Designing a nanobody against a SWIM-type domain

How can a binder hold a surface where small nonpolar patches lie among charges of both signs? That is the problem posed by this site on the SWIM-type domain-containing protein from Thermaceae. Its strands, loops and neighboring helix mix valine, leucine and histidine with acidic and basic side chains, which are costly to bury without a partner.

Target sequence: MSKLQRIEGFLSRLERAEAILLEGRVHRVEGLPQVYVVRGSEHYLADLERESCTCPDHAKGNTCKHLLAAVLLERAEKRKDREAVETRA

Starting nanobody (VHH): DVQLVESGGGLVQPGGSLRLSCVASGFTSSDDGSGWVRQAPGKGLEWVSYIESNGNTHYADSVEGRFAISRDNAKNTLYLQMNRLKPEDTAVYYCAKEYGVGEYGRPVTKFIAGQGTQVTVSS

All structures and binding effects described here are computed, and none has been measured. Numbering runs sequentially along each chain and follows no antibody scheme. Residues belong to the binder unless marked as the target's. Each step is made on, and compared with, the baseline, meaning the best design so far.

Step 1. Problem: What happens on changing Thr28 to Lys? Solution: The variant scores about level with the baseline, which is kept. Neither side chain has a lasting contact with the target, so the added charge has no evident partner.

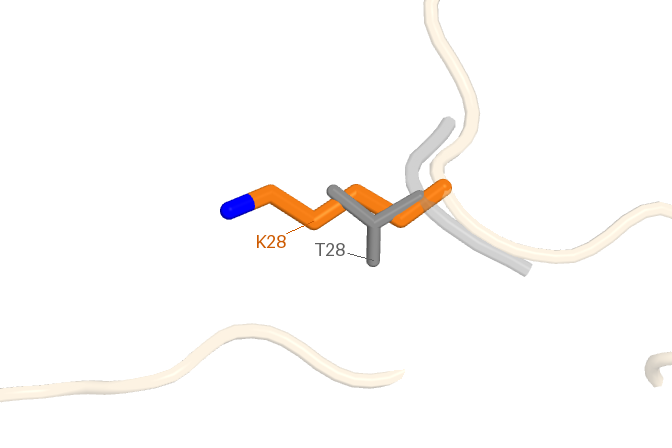
Thr28 to Lys, with the old side chain gray and the new one orange; target residues, blue in close-ups, are too distant to appear here. In every panel, a dashed line is a polar contact in that particular model; the discussion ignores those that don't recur across predictions.

Step 2. Problem: How do Asp32 to Asn, Lys110 to Arg and Phe111 to Trp fare together? Solution: They are computed to be favorable, and all three enter the baseline. Like Phe, Trp111 lies against target His27, Val29, Val37 and His43 and forms a backbone hydrogen bond with target Glu30, though it gives up contact with target Arg39. Position 32 stays off the interface and position 110 only grazes target Glu30. The larger ring may fill this patch better, but the step does not isolate it.

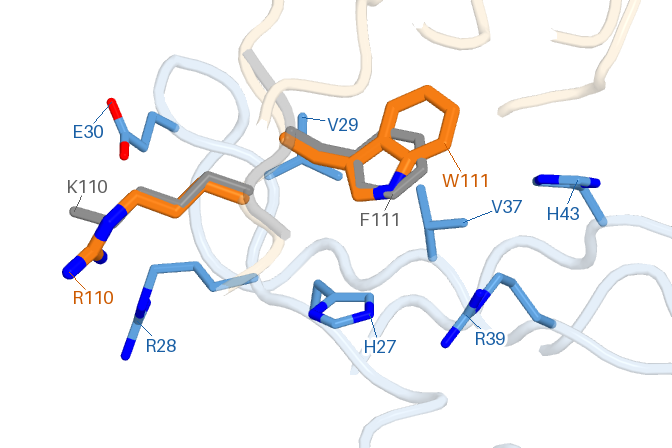
Phe111 to Trp and Lys110 to Arg, with target residues including His27, Val29, Glu30, Val37 and His43.

Step 3. Problem: What does Trp111 to Lys do? Solution: It scores far below the baseline and is dropped. The binder can no longer be placed reliably on the target. A flexible, charged chain is probably a poor replacement for a broad ring among the target's valines and histidines.

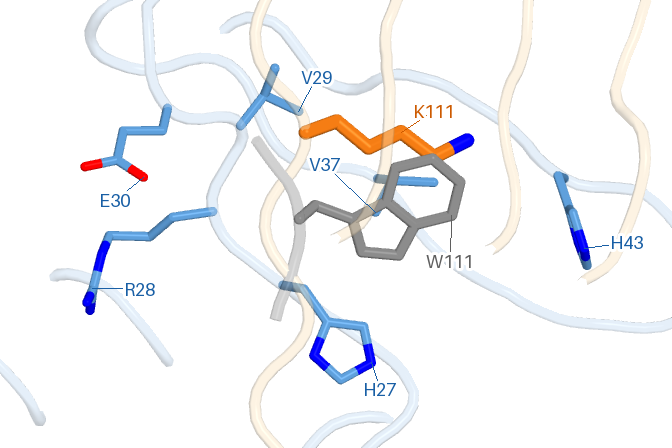
Trp111 to Lys, with target His27, Arg28, Val29, Glu30, Val37 and His43.

Step 4. Problem: What follows from Glu98 to Arg, Thr109 to Asn and Ile112 to Val? Solution: The set is computed to be strongly unfavorable, so the baseline stands. Beforehand, Glu98 brushes target Arg39, Thr109 rests on target His27 and bonds to it through the binder's backbone, and Ile112 leans on target Glu30. The variant has no dependable bound structure. Arg98 might repel target Arg39, but any of the three substitutions could be responsible.

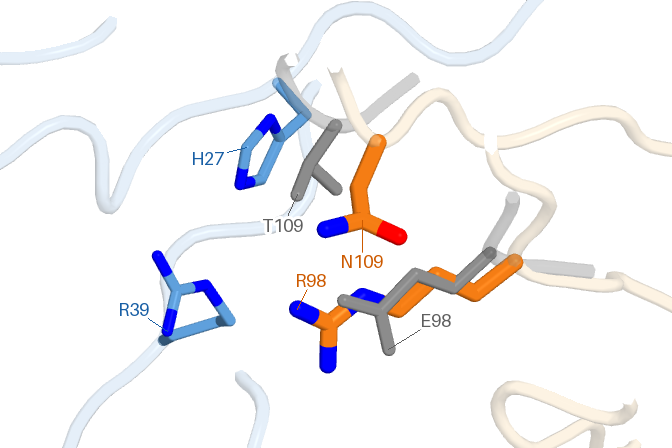
Thr109 to Asn and Glu98 to Arg, with target His27 and Arg39.

Step 5. Problem: What is the effect of Asp31 to Asn with Thr57 to Leu? Solution: The pair scores above the baseline and is carried forward. Neither position touches the target consistently, before or after, so the contacts do not explain the gain.

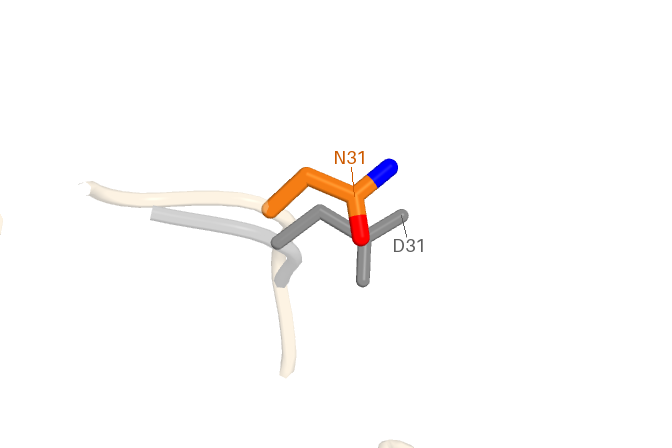
Asp31 to Asn, with no target residue near enough to draw.

Step 6. Problem: How does Gly100 to Glu compare? Solution: It is computed to be roughly neutral and is not adopted. Like the glycine, the glutamate finds no regular partner on the target.

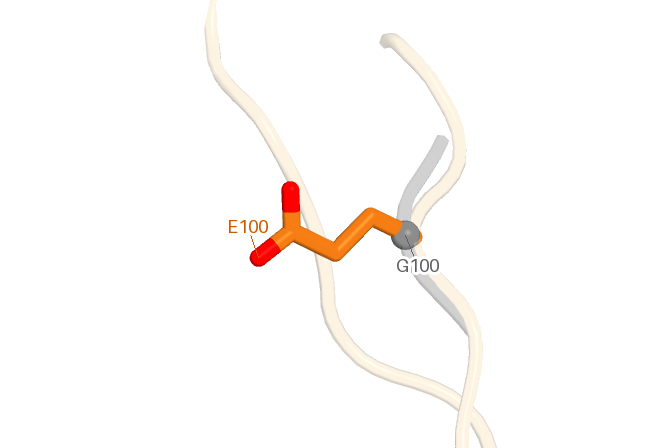
Gly100 to Glu, with no target residue in drawing range.

Step 7. Problem: What comes of Gly102 to Glu, Thr109 to Val and Ile112 to Met? Solution: Together they are expected to enhance affinity, and they form the new baseline. Val109 retains the packing and backbone hydrogen bond with target His27, Met112 still lies on target Glu30, and position 102 remains unengaged. The differences appear elsewhere: Tyr104 now reaches the target's helix, packing against its Lys80 and hydrogen bonding to its Asp81. Meanwhile Tyr99 loses its hydrogen bond to target Glu30, and Glu103 approaches the like charge of target Glu77. The helix contacts may outweigh those costs, though no single substitution can be credited.

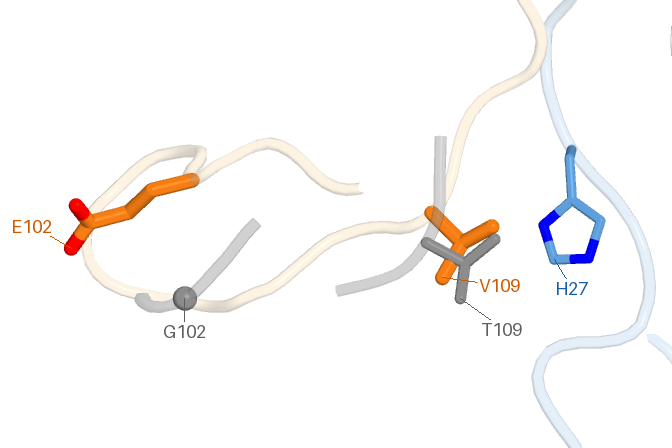
Thr109 to Val and Gly102 to Glu, with target His27.

Step 8. Problem: What does Tyr104 to Gly do? Solution: It is expected to reduce affinity, and Tyr104 stays. The tyrosine covers target Lys80 and Ala84 and hydrogen bonds to target Asp81, while glycine keeps none of these contacts. A ring tipped with a hydroxyl seems well suited to this partly nonpolar, partly charged stretch of helix.

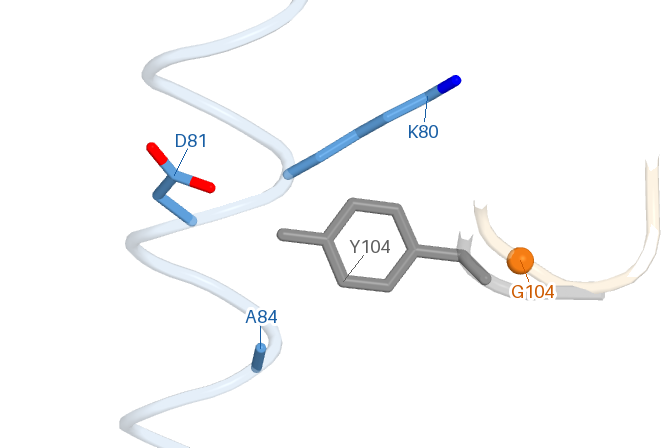
Tyr104 to Gly, with target Lys80, Asp81 and Ala84.

Step 9. Problem: How does the design respond to Trp111 to Asn? Solution: It scores far below the baseline, which is retained. Trp111 spans target His27, Val29, Val37 and His43, and its backbone now pairs with those of target Arg28 and Glu30. With Asn, no reliable binding arrangement emerges. Since Asn is neutral, the trouble it shares with Lys is probably the loss of a large nonpolar surface.

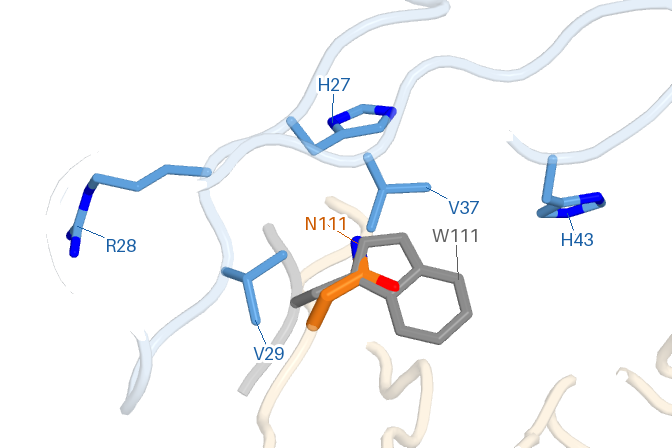
Trp111 to Asn, with target His27, Arg28, Val29, Val37 and His43.

Step 10. Problem: What happens with Arg110 to Leu? Solution: This substitution is computed to be favorable and joins the baseline. By this point Arg110 forms a salt bridge with target Glu30 but also sits near the positive charge of target Arg28. Leu110 gives up the bridge and packs against that arginine. Relief from repulsion, together with the new packing, appears to be worth more than the ion pair.

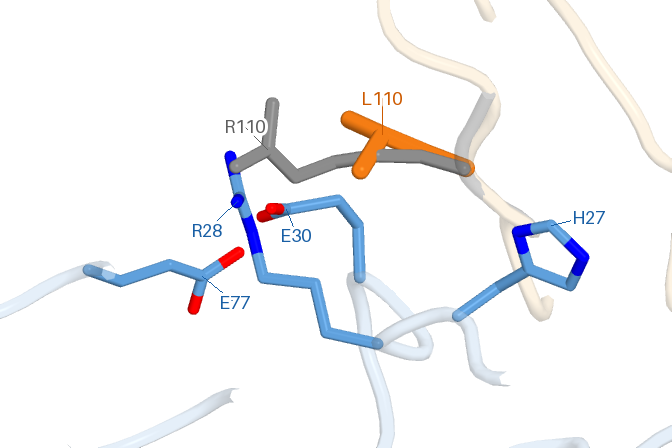
Arg110 to Leu, with target His27, Arg28, Glu30 and Glu77.

Step 11. Problem: What is the result of Ser34 to Ala, Leu110 to Arg and Met112 to Ile? Solution: The variant scores below the baseline and is set aside. Position 110 trades its packing on target Arg28 for a glancing contact with target Glu30. Ile112 also meets that glutamate, as Met did, and position 34 stays clear of the target. Tyr99 regains its bond to target Glu30 and Glu103 leaves target Glu77, but Glu103 also loses a salt bridge to target Arg28, and Tyr104 comes off target Lys80. The losses plausibly dominate, though their cause is not isolated.

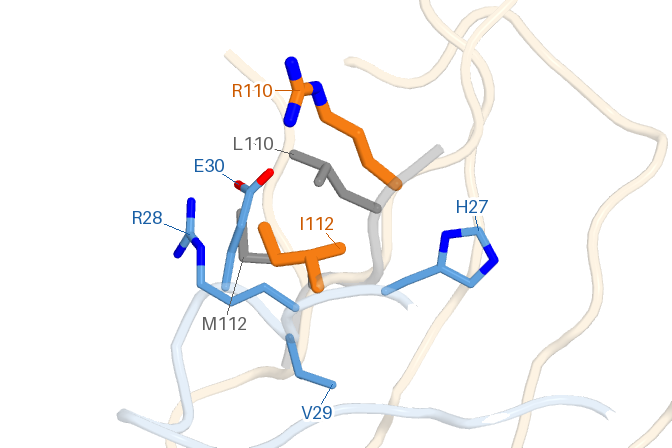
Met112 to Ile and Leu110 to Arg, with target His27, Arg28, Val29 and Glu30.

Step 12. Problem: How do Val109 to Thr, Trp111 to Phe and Met112 to Ile fare? Solution: Restoring these starting residues is expected to reduce affinity sharply, so none is kept. Positions 109 and 112 hold their contacts, and the backbone bonds of position 111 survive. However, Phe111 does not reach target His43 here, and Tyr50 loses its hydrogen bond to that residue's backbone. A looser hold around this histidine may explain the drop, with the share of each substitution unknown.

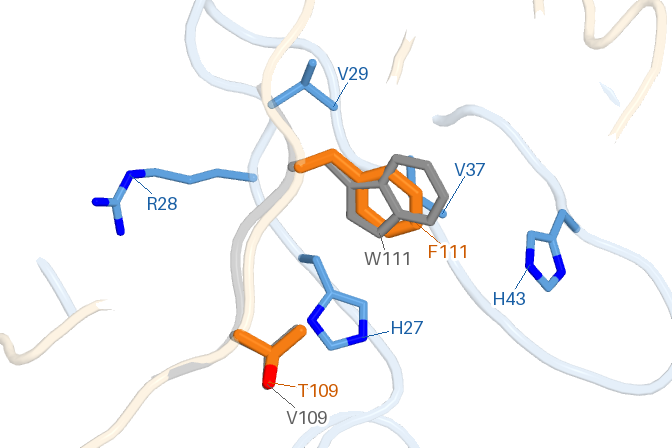
Trp111 to Phe and Val109 to Thr, with target His27, Arg28, Val29, Val37 and His43.

Step 13. Problem: What about His58 to Tyr, Leu110 to Tyr and Trp111 to His? Solution: The combination is computed to be highly unfavorable and is discarded. In the baseline, His58 touches and hydrogen bonds to target Glu42, Leu110 lies on target Arg28, and Trp111 covers the valine and histidine patch. The variant's placement is too uncertain to assign contacts. A smaller, more polar ring at 111 is a likely contributor, but the other two substitutions may matter as well.

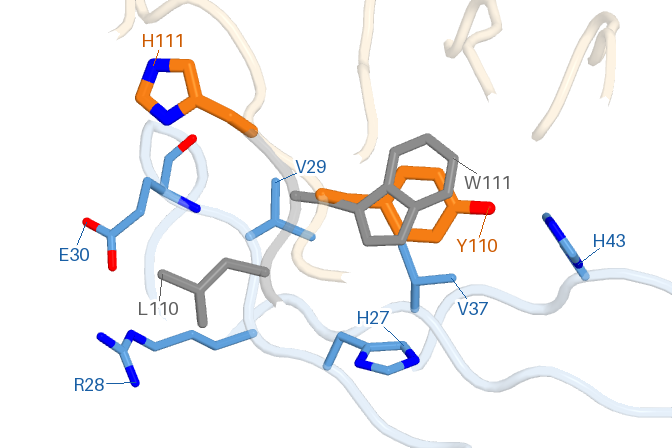
Trp111 to His and Leu110 to Tyr, laid onto the earlier design's pose, with target residues including Arg28, Val29, Val37 and His43.

Step 14. Problem: What do Val109 to Pro, Trp111 to Phe and Met112 to Ile produce? Solution: This variant scores far below the baseline and goes no further. The original residues run along target His27 to Glu30, while their replacements yield no trustworthy complex. Proline restricts the backbone and lacks an amide hydrogen, so it might disturb the pairing here, although the other two substitutions also accompany a large drop in step 12.

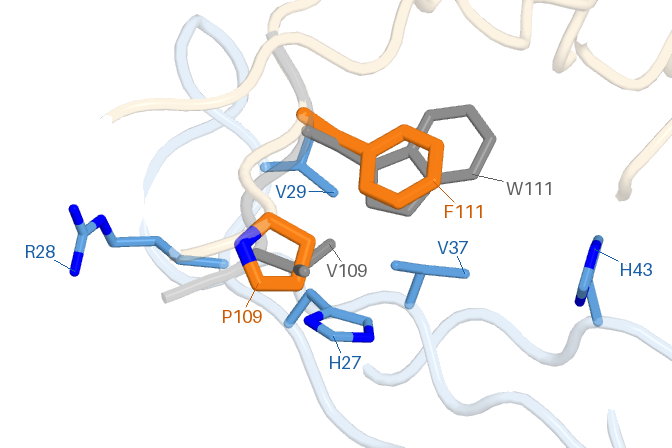
Trp111 to Phe and Val109 to Pro, with target His27, Arg28, Val29, Val37 and His43.

Step 15. Problem: What does Leu110 to Tyr do by itself? Solution: It is computed to be unfavorable, and Leu110 remains. Tyrosine still packs against target Arg28, but the salt bridge between that arginine and the binder's Glu103 disappears. The bulkier ring may keep the two charges from meeting.

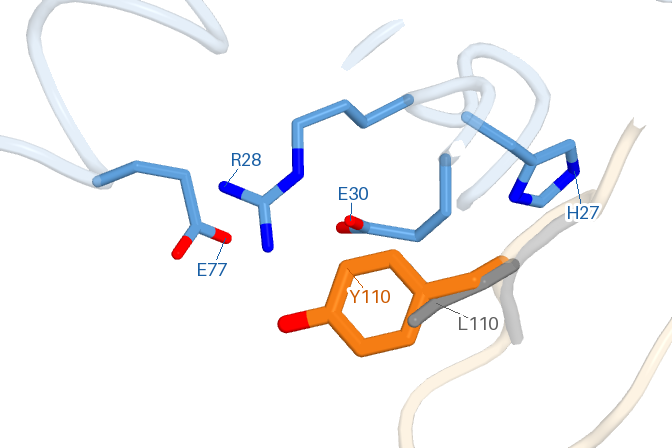
Leu110 to Tyr, with target His27, Arg28, Glu30 and Glu77.

Step 16. Problem: How do Tyr104 to Arg, Val109 to Ile and Leu110 to Tyr compare? Solution: They are expected to reduce affinity, leaving the baseline unchanged. Arg104 makes none of the tyrosine's contacts with target Lys80, Asp81 and Ala84. Ile109 engages target His27 as Val does, and Tyr110 meets target Arg28, which again loses its bridge to the binder's Glu103. These losses echo steps 8 and 15, so Ile109 cannot be judged separately.

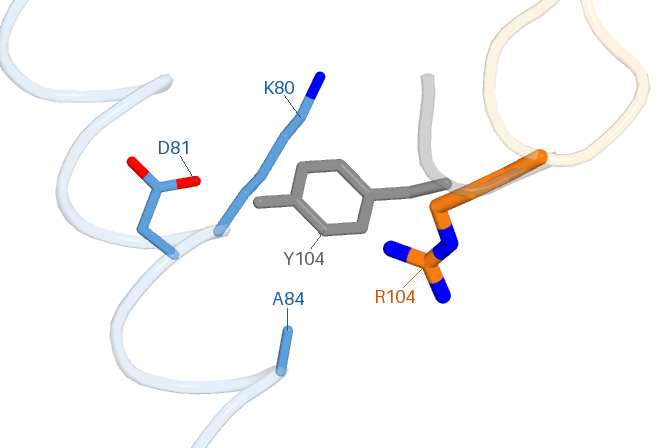
Tyr104 to Arg, with target Lys80, Asp81 and Ala84.

Step 17. Problem: What is the effect of Tyr50 to Thr? Solution: It scores far below the baseline, so Tyr50 is kept. Both residues touch target His43, but only tyrosine hydrogen bonds to its backbone. Trp47 picks up a bond to that backbone without rescuing the design. Threonine has a hydroxyl too, but presumably lacks the reach and ring surface needed here.

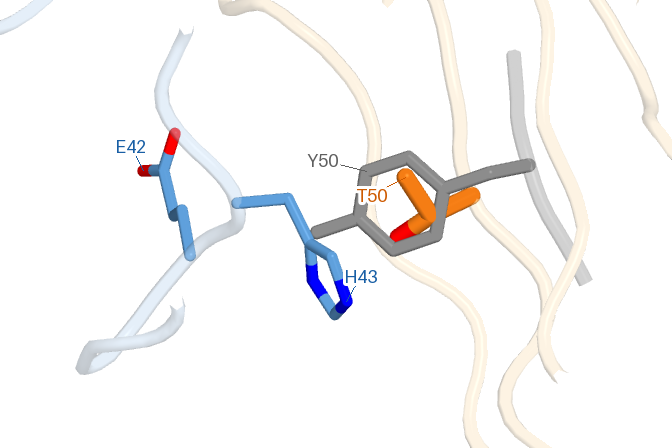
Tyr50 to Thr, with target Glu42 and His43.

Step 18. Problem: What follows from Thr28 to Lys with Leu110 to Arg? Solution: The pair is computed to be unfavorable and is not carried forward. Arg110 packs against target Glu30 and forms salt bridges with it and target Glu77, and the binder's Leu45 gains contact with target Leu32. Yet a like charge now replaces leucine's packing beside target Arg28. Because the binder's Lys28 is off the interface and about neutral in step 1, Arg110 is the likelier cause.

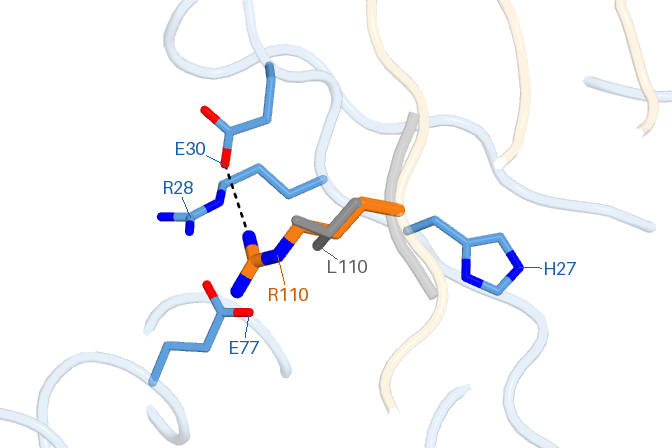
Leu110 to Arg, with target His27, Arg28, Glu30 and Glu77.

Step 19. Problem: What comes of Glu52 to Thr, Leu110 to Tyr and Met112 to His? Solution: The set is expected to reduce affinity greatly, and the baseline holds. Direct contacts look much the same: position 52 skims target His43, 110 lies on target Arg28, and 112 on target Glu30. Elsewhere, Glu103 loses its bridge to target Arg28, and Tyr104 lets go of target Lys80 and Asp81. The drop exceeds that for Tyr110 alone, suggesting that Thr52, His112 or both add to the cost.

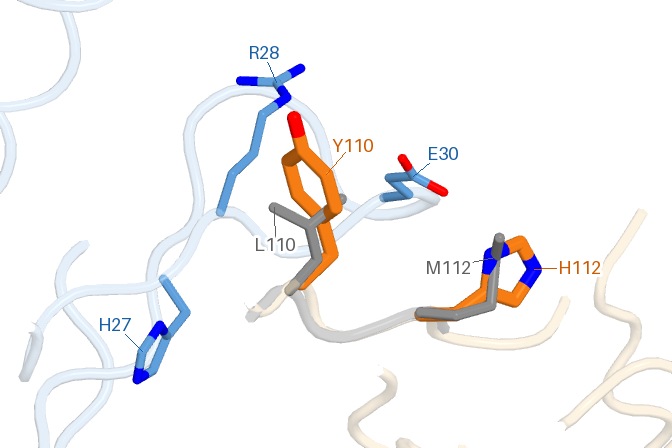
Leu110 to Tyr and Met112 to His, with target His27, Arg28 and Glu30.

The best design is the baseline reached in step 10, which scores far above the start and has a confidently predicted interface. It carries Asn31, Asn32, Leu57, Glu102, Val109, Leu110, Trp111 and Met112.

Final sequence: DVQLVESGGGLVQPGGSLRLSCVASGFTSSNNGSGWVRQAPGKGLEWVSYIESNGNLHYADSVEGRFAISRDNAKNTLYLQMNRLKPEDTAVYYCAKEYGVEEYGRPVVLWMAGQGTQVTVSS

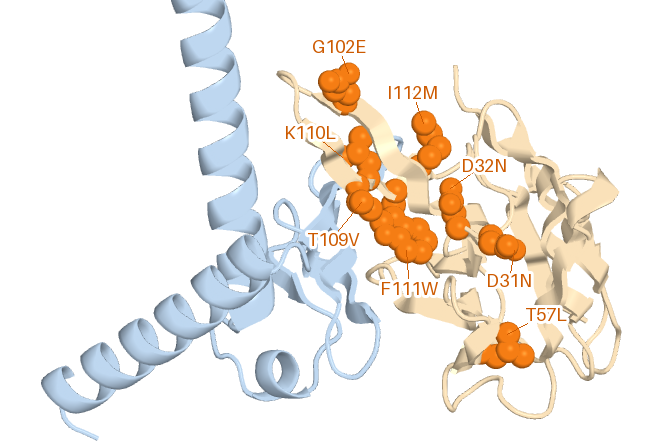
The whole final complex, with the target pale blue, the binder pale orange and side chains that differ from the start as orange spheres.

What does this target want from a binder? The predictions favor a segment from Val109 to Ala113 whose backbone hydrogen bonds along the target's strand from His27 to Glu30. At its center they favor the large aromatic Trp111 over the valine and histidine patch, next to a compact, uncharged Leu110 that leaves target Arg28 free to pair with Glu103. Nonpolar Val109 and Met112 belong to the preferred combination, though neither is tested alone.

The predictions also favor two tyrosines, Tyr50 at target His43 and Tyr104 on the target's helix. In the model, Val37, Leu45, Trp47, His58 and Tyr94 of the binder supply further contacts, whose individual value is untested. The computed results argue against smaller or charged residues at 111, Arg or Tyr at 110, and shortening either tyrosine. They also caution against counting on a new salt bridge when it puts a charge beside its like.